The target was CdiI, with the sequence: MSSQPTLEEWNFQVLMLIQALVGAISANFRMIALLWDGDEWVLRFYLEESNEEDVEEIEDVVCQYTAYQGSSLRCRSELIVGRERLPGLSEVGRVVYRRRESFDI

The starting antibody Fv, numbered sequentially along each chain, was: VH: QVQLVQSGAEVKKPGASVKVSCKASGYTFTSYNMNWMRQAPGQGLEWMGWIRAKRRATKYADKFQGRVTFTLDTSISTAYMELSRLRSDDTAVYYCARQNRYLGGALDYWGQGTLVTVSS VL: DVVMTQSPLSLPVTLGQPASISCRSSQSLVRLYGKNRLHWYLQKPGQSPQLLIYKASERASGVPDRFSGSGSGTDFTLKISRVEAEDVGVYYCMQSKQTPFTFGQGTKLEIK

Backbone model:
């Protein structure tokens, strides 16, 4: 089970994450990606700035994502805060949300 | 002051259904998730599931999936739990409790409990 | 499911003496920023449970400072520095890291 997940497993996990995100995304969210680290699924959130409301919303999203699935699901969440240039789409697992950005403000 | 007031005790026969209400006051009802627990006589606490008003979403513990339904009436700040196809081992005190996300998901206020007795 | 295991299950204590209750989880309860999704409740005789400690170590409003929580990851402890008569009841730990949310079996504290 530590081998790379199948395409079908990836697609299922992406769908579960997308369902959990409905109504959760604020203007402060820059990007959301799903990764596999060799052991568990990683839900990675990129925020422009830190605020308590969005952090608790992320916890709700993770809770809902796991609630759609069985107890054998292994996952964690990661939070990256800042205005630095985001990774390209091919540089992080599966990107499910990316805010339209301007880098020259 | 936050308060959760539940409906009164019920006596039911096997195979019937019961619907327990939980009326909330003292806070913005739709800003918090409502959880349901039960406690059989002399036993510990068992989580039955939750309902999230903001997302209009429910989660039921597997043991109750297919027999329990949670609903909300936001116009009167009331949550409901309906348990069907009752059996004698469903005899328990049923609790609603508010989940506070800012306290790490703790259940910070509980209703007074509703005894449901299922007599065989 | 995350299994929560409490010890002891029965805790007779002399008034004024300290008490300590252990709670262990089958998996880490740590989430973002190292926060532990572990909470302690007291159910006094004939009453609903009430929140004592949230996020492993934070006292809920109105809870006396003789109650303290500690631990992280999988091992957690609730301590009462000086037991009073009003502390009698059943203590539960509970995790809110993932569904189904689960409780320990309970620890019945009695005055001997």
């Amino acid at each position: 089970m530590s081998s790379q997940p199948t395409l079908e497993e990836w697609n299922f996990q992406v769908l579960m994450l997308i369902q959990a995100l409905v109504g959760a995304i604020s203007a402060n969210f820059r990007m959301i990606a799903l990764l596999w680290d060799g052991d568990e699924w990683v839900l990675r959130f990129y925020l422009e700035e830190s605020n308590e409301e969005d952090v608790e919303e992320i916890e709700d999203v993770v809770c809902q994502y796991t609630a759609y699935q069985g107890s054998s699901l292994r996952c964690r969440s990661e939070l990256i805060v800042g205005r630095e240039r985001l990774p390209g789409l091919s540089e992080v697992g599966r990107v499910v949300y990316r805010r339209r950005e301007s880098f020259d403000i | 002051q936050v308060q959760l007031v539940q409906s009164g005790a019920e006596v039911k026969k096997p195979g019937a259904s019961v619907k327990v209400s939980c009326k909330a006051s003292g806070y913005t009802f739709t800003s918090y998730n409502m959880n349901w627990m039960r406690q059989a006589p002399g036993q510990g606490l068992e989580w039955m599931g939750w309902i999230r008003a903001k997302r209009r979403a429910t989660k039921y513990a597997d043991k109750f999936q297919g027999r329990v339904t949670f609903t909300l009436d936001t116009s009167i700040s009331t949550a409901y739990m309906e348990l069907s196809r009752l059996r004698s081992d469903d005899t328990a005190v049923y609790y609603c409790a508010r989940q506070n996300r800012y306290l790490g998901g703790a259940l910070d206020y509980w209703g007074q409990g509703t005894l449901v007795t299922v007599s065989s | 499911d995350v299994v929560m295991t409490q010890s002891p299950l029965s805790l007779p204590v002399t008034l004024g003496q300290p008490a300590s209750i252990s709670c262990r989880s089958s998996q880490s309860l740590v989430r973002l920023y190292g926060k532990n999704r572990l909470h302690w409740y007291l159910q006094k005789p004939g009453q609903s449970p009430q929140l004592l400690i949230y996020k492993a170590s934070e006292r809920a409003s109105g809870v006396p400072d003789r109650f303290s929580g500690s631990g992280s990851g999988t091992d957690f402890t609730l301590k009462i520095s000086r037991v009073e008569a009003e502390d009698v009841g059943v203590y539960y730990c509970m995790q809110s890291k993932q569904t189904p949310f689960t409780f320990g079996q309970g620890t019945k504290l009695e005055i001997k």

Every structure and outcome here was predicted by computer, and nothing was measured in a laboratory.

## Light-chain T99->P

Light-chain T99, in CDR-L3, only grazed target A67. Versus the starting sequence, the T99->P mutant was predicted to be the stronger binder, and it became the parent sequence.

Proline rested against A67, and heavy-chain Y102 gained a hydrogen bond to target E53. The nonpolar ring probably suited the small alanine and may have stiffened the loop.

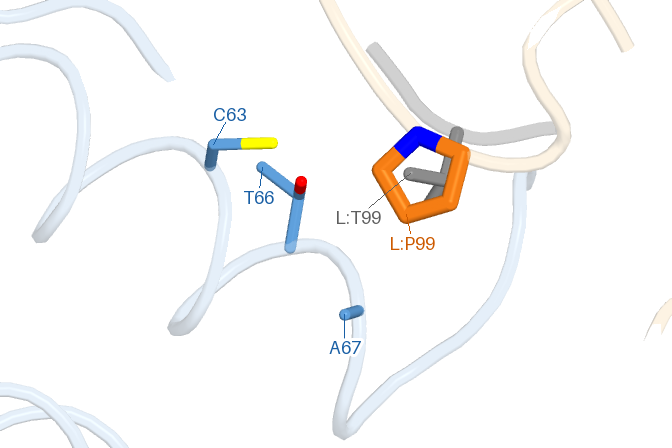
Light-chain T99->P, with the old side chain in gray, the new in orange, and target C63, T66 and A67 in blue. Each close-up shows one of several predicted models, with close polar atoms joined by dashes; the discussion ignores those that don't recur across predictions.

## Light-chain Y33->F

In CDR-L1, light-chain Y33 lay against target V55 and L79. Incorporating Y33->F was expected to leave affinity about the same, so the parent sequence stayed.

Phenylalanine kept both contacts, suggesting that the ring mattered more than the hydroxyl on this hydrophobic patch.

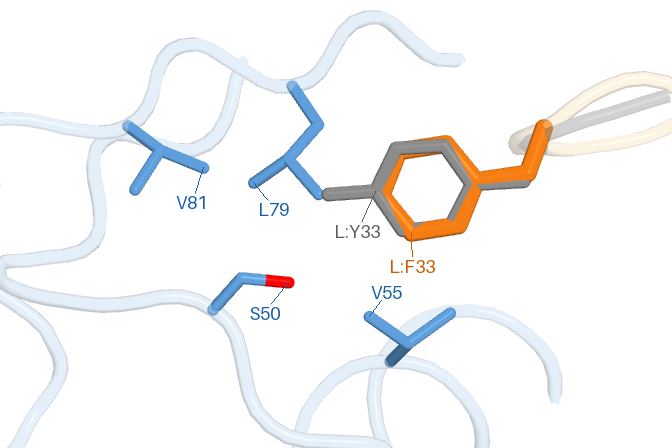
Light-chain Y33->F with target S50, V55, L79 and V81.

## Light-chain Q98->S

Light-chain Q98, in CDR-L3, brushed target C63 and T66. With Q98->S on the binder, predicted affinity roughly matched the parent sequence, and glutamine was retained.

Serine only skimmed T66. A hydrogen bond and a salt bridge disappeared elsewhere without evident cost. Position 98 probably contributed little in this background.

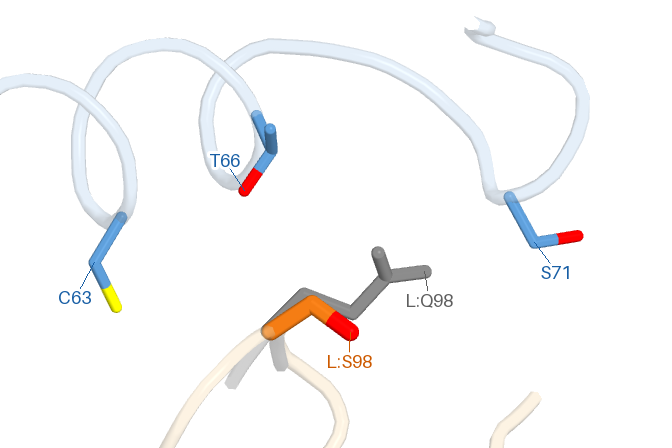
Light-chain Q98->S with target C63, T66 and S71.

## Light-chain L32->Y

Light-chain L32, in CDR-L1, nestled among target V55, I58, E59, S77, E78 and L79, its backbone hydrogen-bonded to E59. The prediction for L32->Y: a far worse binder. Leucine stayed.

The mutant could not be placed reliably on the target, leaving its contacts unknown. Tyrosine was probably too bulky for this recess between a helix and a strand.

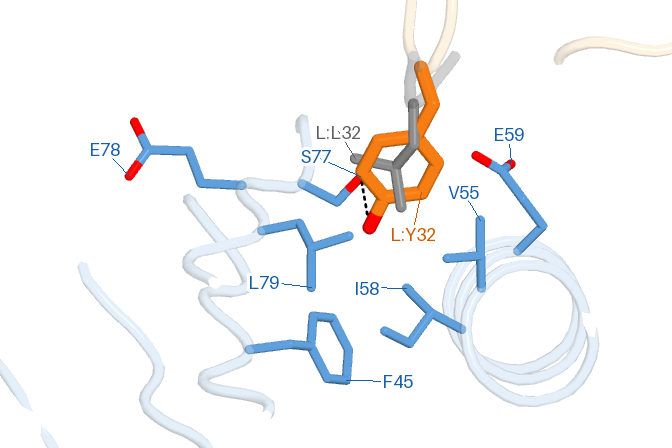
Light-chain L32->Y with target V55, I58, E59, S77, E78 and L79.

## Light-chain R31->D

Light-chain R31, also in CDR-L1, lay against target E59 and formed a salt bridge with it. Introduced into the parent sequence, R31->D produced a large loss in predicted binding and was dropped.

No dependable model of the complex emerged. The mutation removed arginine's pairing with E59 and probably added repulsion between two carboxylates.

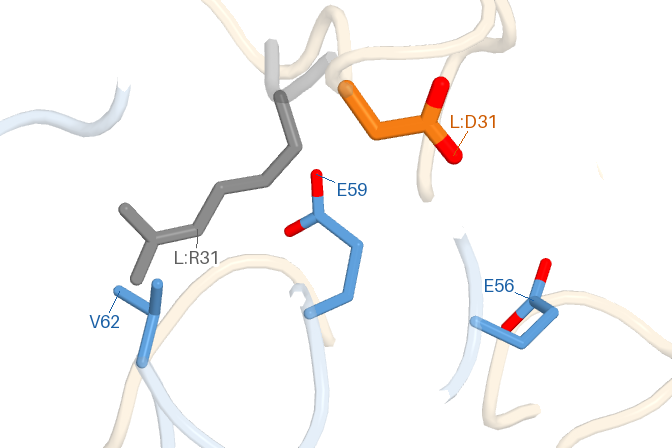
Light-chain R31->D with target E56, E59 and V62.

## Light-chain K97->R

Light-chain K97, in CDR-L3, made only glancing contact with target C63. Benchmarked against the parent sequence, the K97->R mutant ranked higher for predicted binding and was carried forward.

Arginine hydrogen-bonded to the backbone of target C75. Light-chain Q98 and P99 settled against target T66, although light-chain L32 lost some packing. The guanidinium group probably reached a backbone carbonyl that lysine's amine had missed.

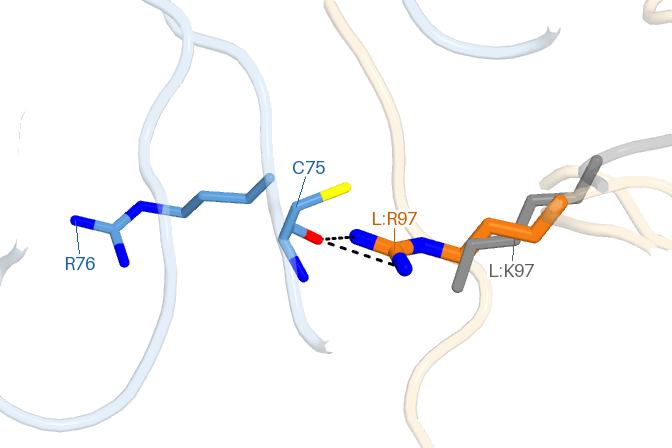
Light-chain K97->R with target C75 and R76.

## Heavy-chain R52->K

Heavy-chain R52, in CDR-H2, formed a salt bridge with target D60 and both hydrogen-bonded to and leaned on target Q64. Versus the parent sequence, the R52->K mutant was predicted to be the weaker binder and was set aside.

Lysine kept the salt bridge and hydrogen bond but lost the packing against Q64. Arginine's broad, flat tip apparently offered something beyond charge.

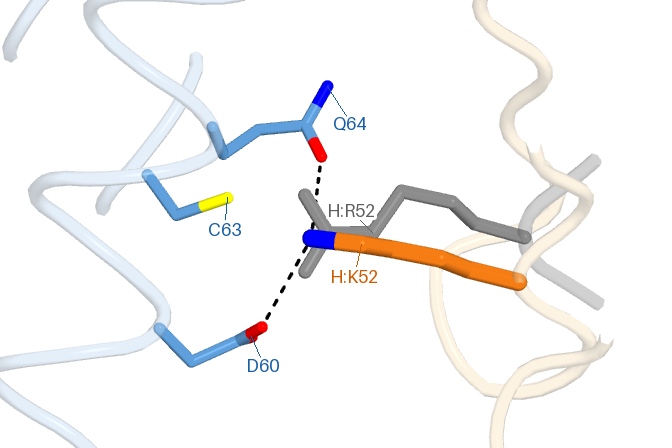
Heavy-chain R52->K with target D60, C63 and Q64.

## Heavy-chain R52->F

This mutation put an aromatic ring where heavy-chain R52 engaged target D60 and Q64. Incorporating R52->F was expected to reduce affinity sharply, so arginine remained.

The mutant's position on the target was uncertain. Phenylalanine's side chain could supply neither the salt bridge nor the hydrogen bond, which likely made it a poor partner for this polar stretch of helix.

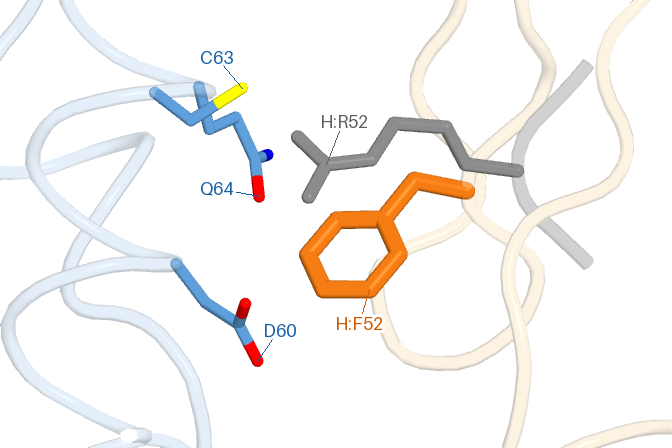
Heavy-chain R52->F with target D60, C63 and Q64.

## Light-chain R97->A

Light-chain R97 hydrogen-bonded to the backbone of target C75. With R97->A on the binder, computed affinity decreased relative to the parent sequence, which was kept.

Alanine lost that bond and merely grazed target C63. Among other shifts, light-chain R31 lost its salt bridge to target E59. As with lysine earlier, the result suggested that arginine's reach mattered here.

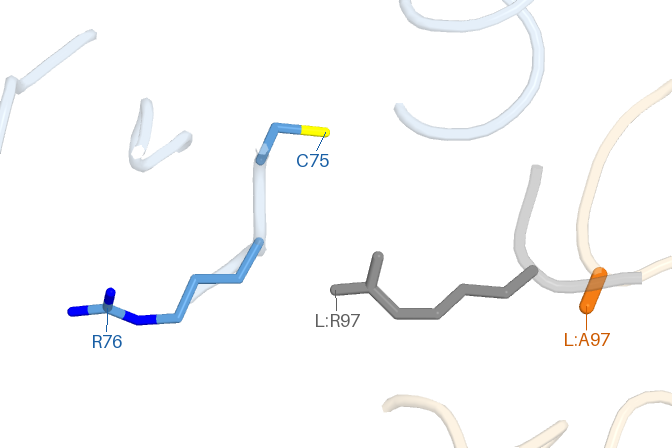
Light-chain R97->A with target C75 and R76.

## Light-chain R31->K

This mutation preserved the positive charge of light-chain R31, the salt-bridge partner of target E59. The prediction for R31->K: a much worse binder. It was not adopted.

With no trustworthy bound structure, contacts could not explain the loss. Charge alone seemed insufficient, perhaps because E59 needed the paired hydrogen bonds that a guanidinium group can donate.

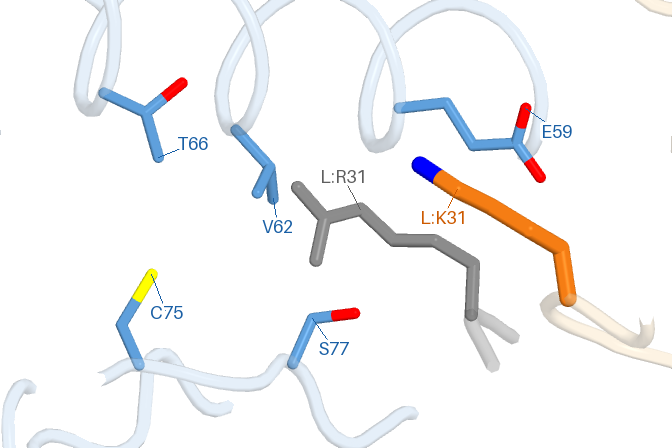
Light-chain R31->K with target E59, V62, T66, C75 and S77.

## Heavy-chain Y102->E

Heavy-chain Y102, in CDR-H3, rested on target E56. Introduced into the parent sequence, Y102->E produced a loss in modelled binding and was discarded.

Glutamate made no consistent contact with the target. Losing the ring's packing was the likely cause, possibly compounded by repulsion from the acidic helix.

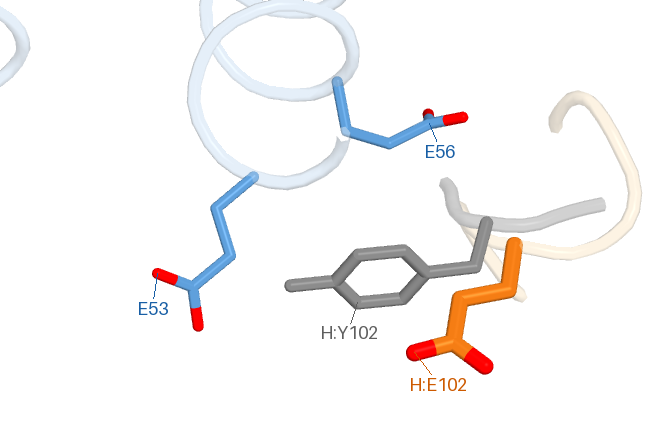
Heavy-chain Y102->E with target E53 and E56.

## Light-chain R31->D in a new background

Light-chain R31 still paired with target E59 in a parent sequence that now included light-chain R97. Benchmarked against it, the R31->D mutant ranked far lower for predicted binding and was again dropped.

Once more, no reliable placement was found. The added arginine in CDR-L3 apparently could not stand in for the one facing E59.

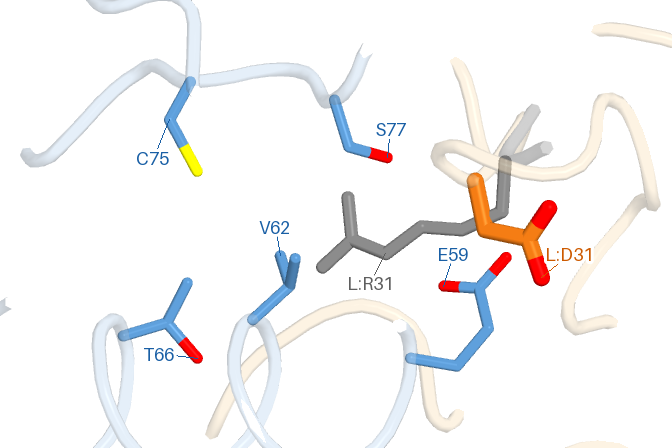
Light-chain R31->D, laid onto the parent sequence's pose, with target E59, V62, T66, C75 and S77.

## Heavy-chain N33->D

Heavy-chain N33, in CDR-H1, lightly touched target D60. Versus the parent sequence, the N33->D mutant was predicted to be the stronger binder, and it took over as parent.

Aspartate sat close to the like-charged D60, and light-chain P99 lost its packing against target T66, so the contacts did not explain the gain. One untested possibility was that aspartate helped orient nearby heavy-chain arginines.

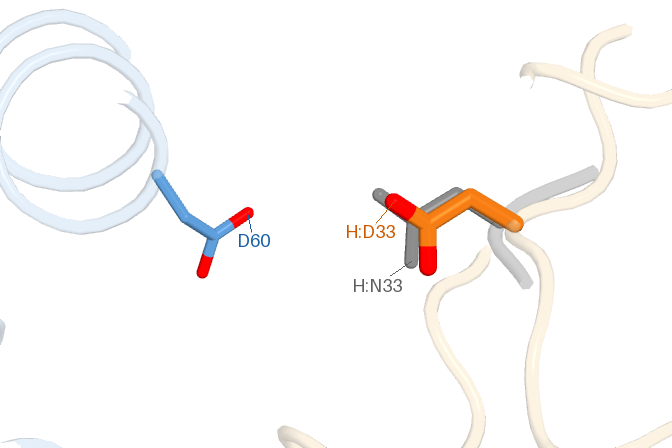
Heavy-chain N33->D with target D60.

## Heavy-chain Y102->R

Heavy-chain Y102 now lay across target E52 and E56. Incorporating Y102->R was expected to reduce affinity, so tyrosine stayed.

Arginine touched only E56 and formed no salt bridge. Neighbouring heavy-chain R101 traded its packing on E56 for packing and a salt bridge with target D60. Since both charged replacements fared worse, this position probably favored an aromatic surface despite its acidic surroundings.

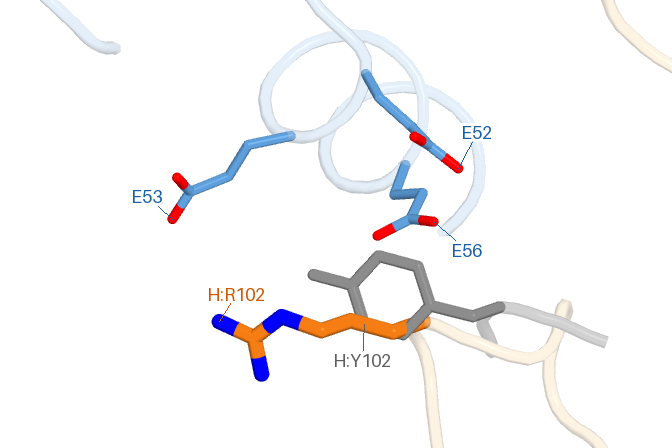
Heavy-chain Y102->R with target E52, E53 and E56.

## Heavy-chain R52->K in a new background

With heavy-chain D33 present, heavy-chain R52 still bridged to target D60 and hydrogen-bonded to target Q64. When R52->K was placed on this binder, predicted affinity decreased steeply relative to the parent sequence, which stood.

Lysine kept the salt bridge and lay against Q64 without the hydrogen bond. Light-chain R37 also lost its packing and salt bridge with target E59. In both backgrounds, lysine seemed unable to reproduce arginine's full engagement of Q64.

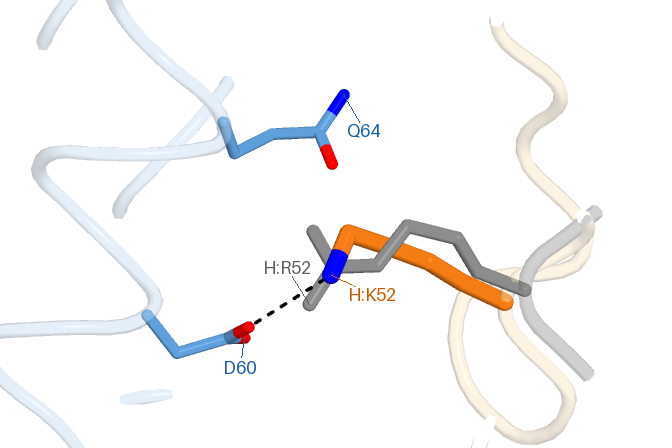
Heavy-chain R52->K with target D60 and Q64.

## Light-chain Y33->A

Light-chain Y33 covered target V55 and L79 and by now also hydrogen-bonded to target S50. The prediction for Y33->A: a worse binder. Tyrosine was retained.

Alanine had no lasting contact with the target. Because phenylalanine had been tolerated earlier, the loss probably came mainly from removing the ring.

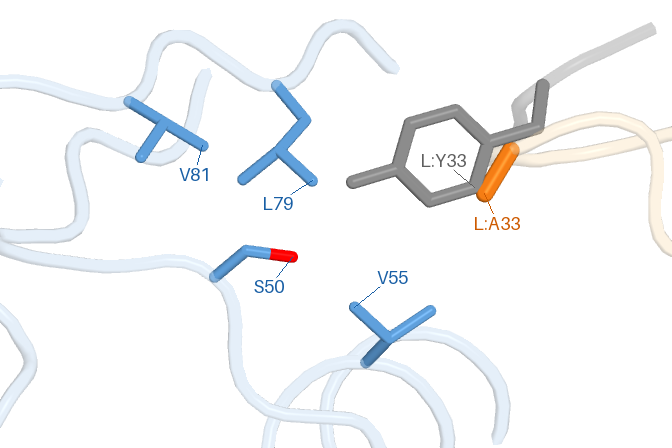
Light-chain Y33->A with target S50, V55, L79 and V81.

## The resulting design

The best design carried light-chain T99->P, light-chain K97->R and heavy-chain N33->D. It ranked far above the start for predicted binding, and its interface was modelled with moderate confidence.

Its sequence was: VH: QVQLVQSGAEVKKPGASVKVSCKASGYTFTSYDMNWMRQAPGQGLEWMGWIRAKRRATKYADKFQGRVTFTLDTSISTAYMELSRLRSDDTAVYYCARQNRYLGGALDYWGQGTLVTVSS VL: DVVMTQSPLSLPVTLGQPASISCRSSQSLVRLYGKNRLHWYLQKPGQSPQLLIYKASERASGVPDRFSGSGSGTDFTLKISRVEAEDVGVYYCMQSRQPPFTFGQGTKLEIK

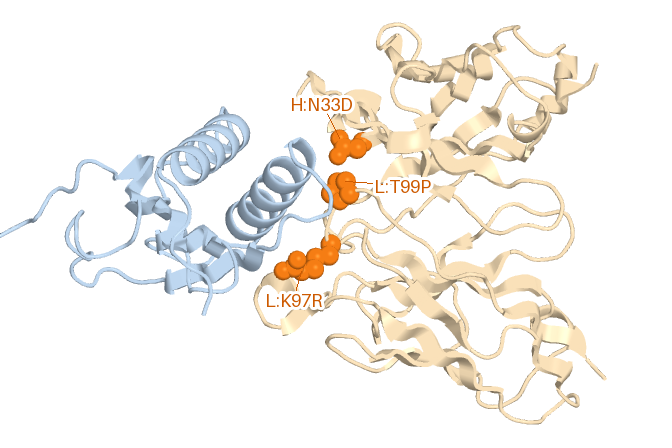
The whole final complex, with the target in pale blue, the binder in pale orange and the side chains that differ from the start as orange spheres.

## What the predictions favored

Against CdiI's acidic helix, the predictions favored arginine specifically: light-chain R31 facing target E59, and heavy-chain R52 facing target D60 and Q64. Arginine was also preferred at light-chain 97, where it reached the backbone of target C75. Heavy-chain R55 and R101 and light-chain R37 added salt bridges but were never varied.

For packing, the predictions favored leucine in the recess at light-chain 32, an aromatic ring at light-chain 33 over target V55 and L79, proline at light-chain 99 against target A67, and tyrosine at heavy-chain 102. Aspartate was preferred at heavy-chain 33 for unclear reasons, and light-chain 98 tolerated serine.

The mutations to avoid were those that replaced the three tested arginines, even with lysine, enlarged light-chain L32 to tyrosine, stripped the ring from light-chain Y33, or exchanged heavy-chain Y102 for a charge of either sign.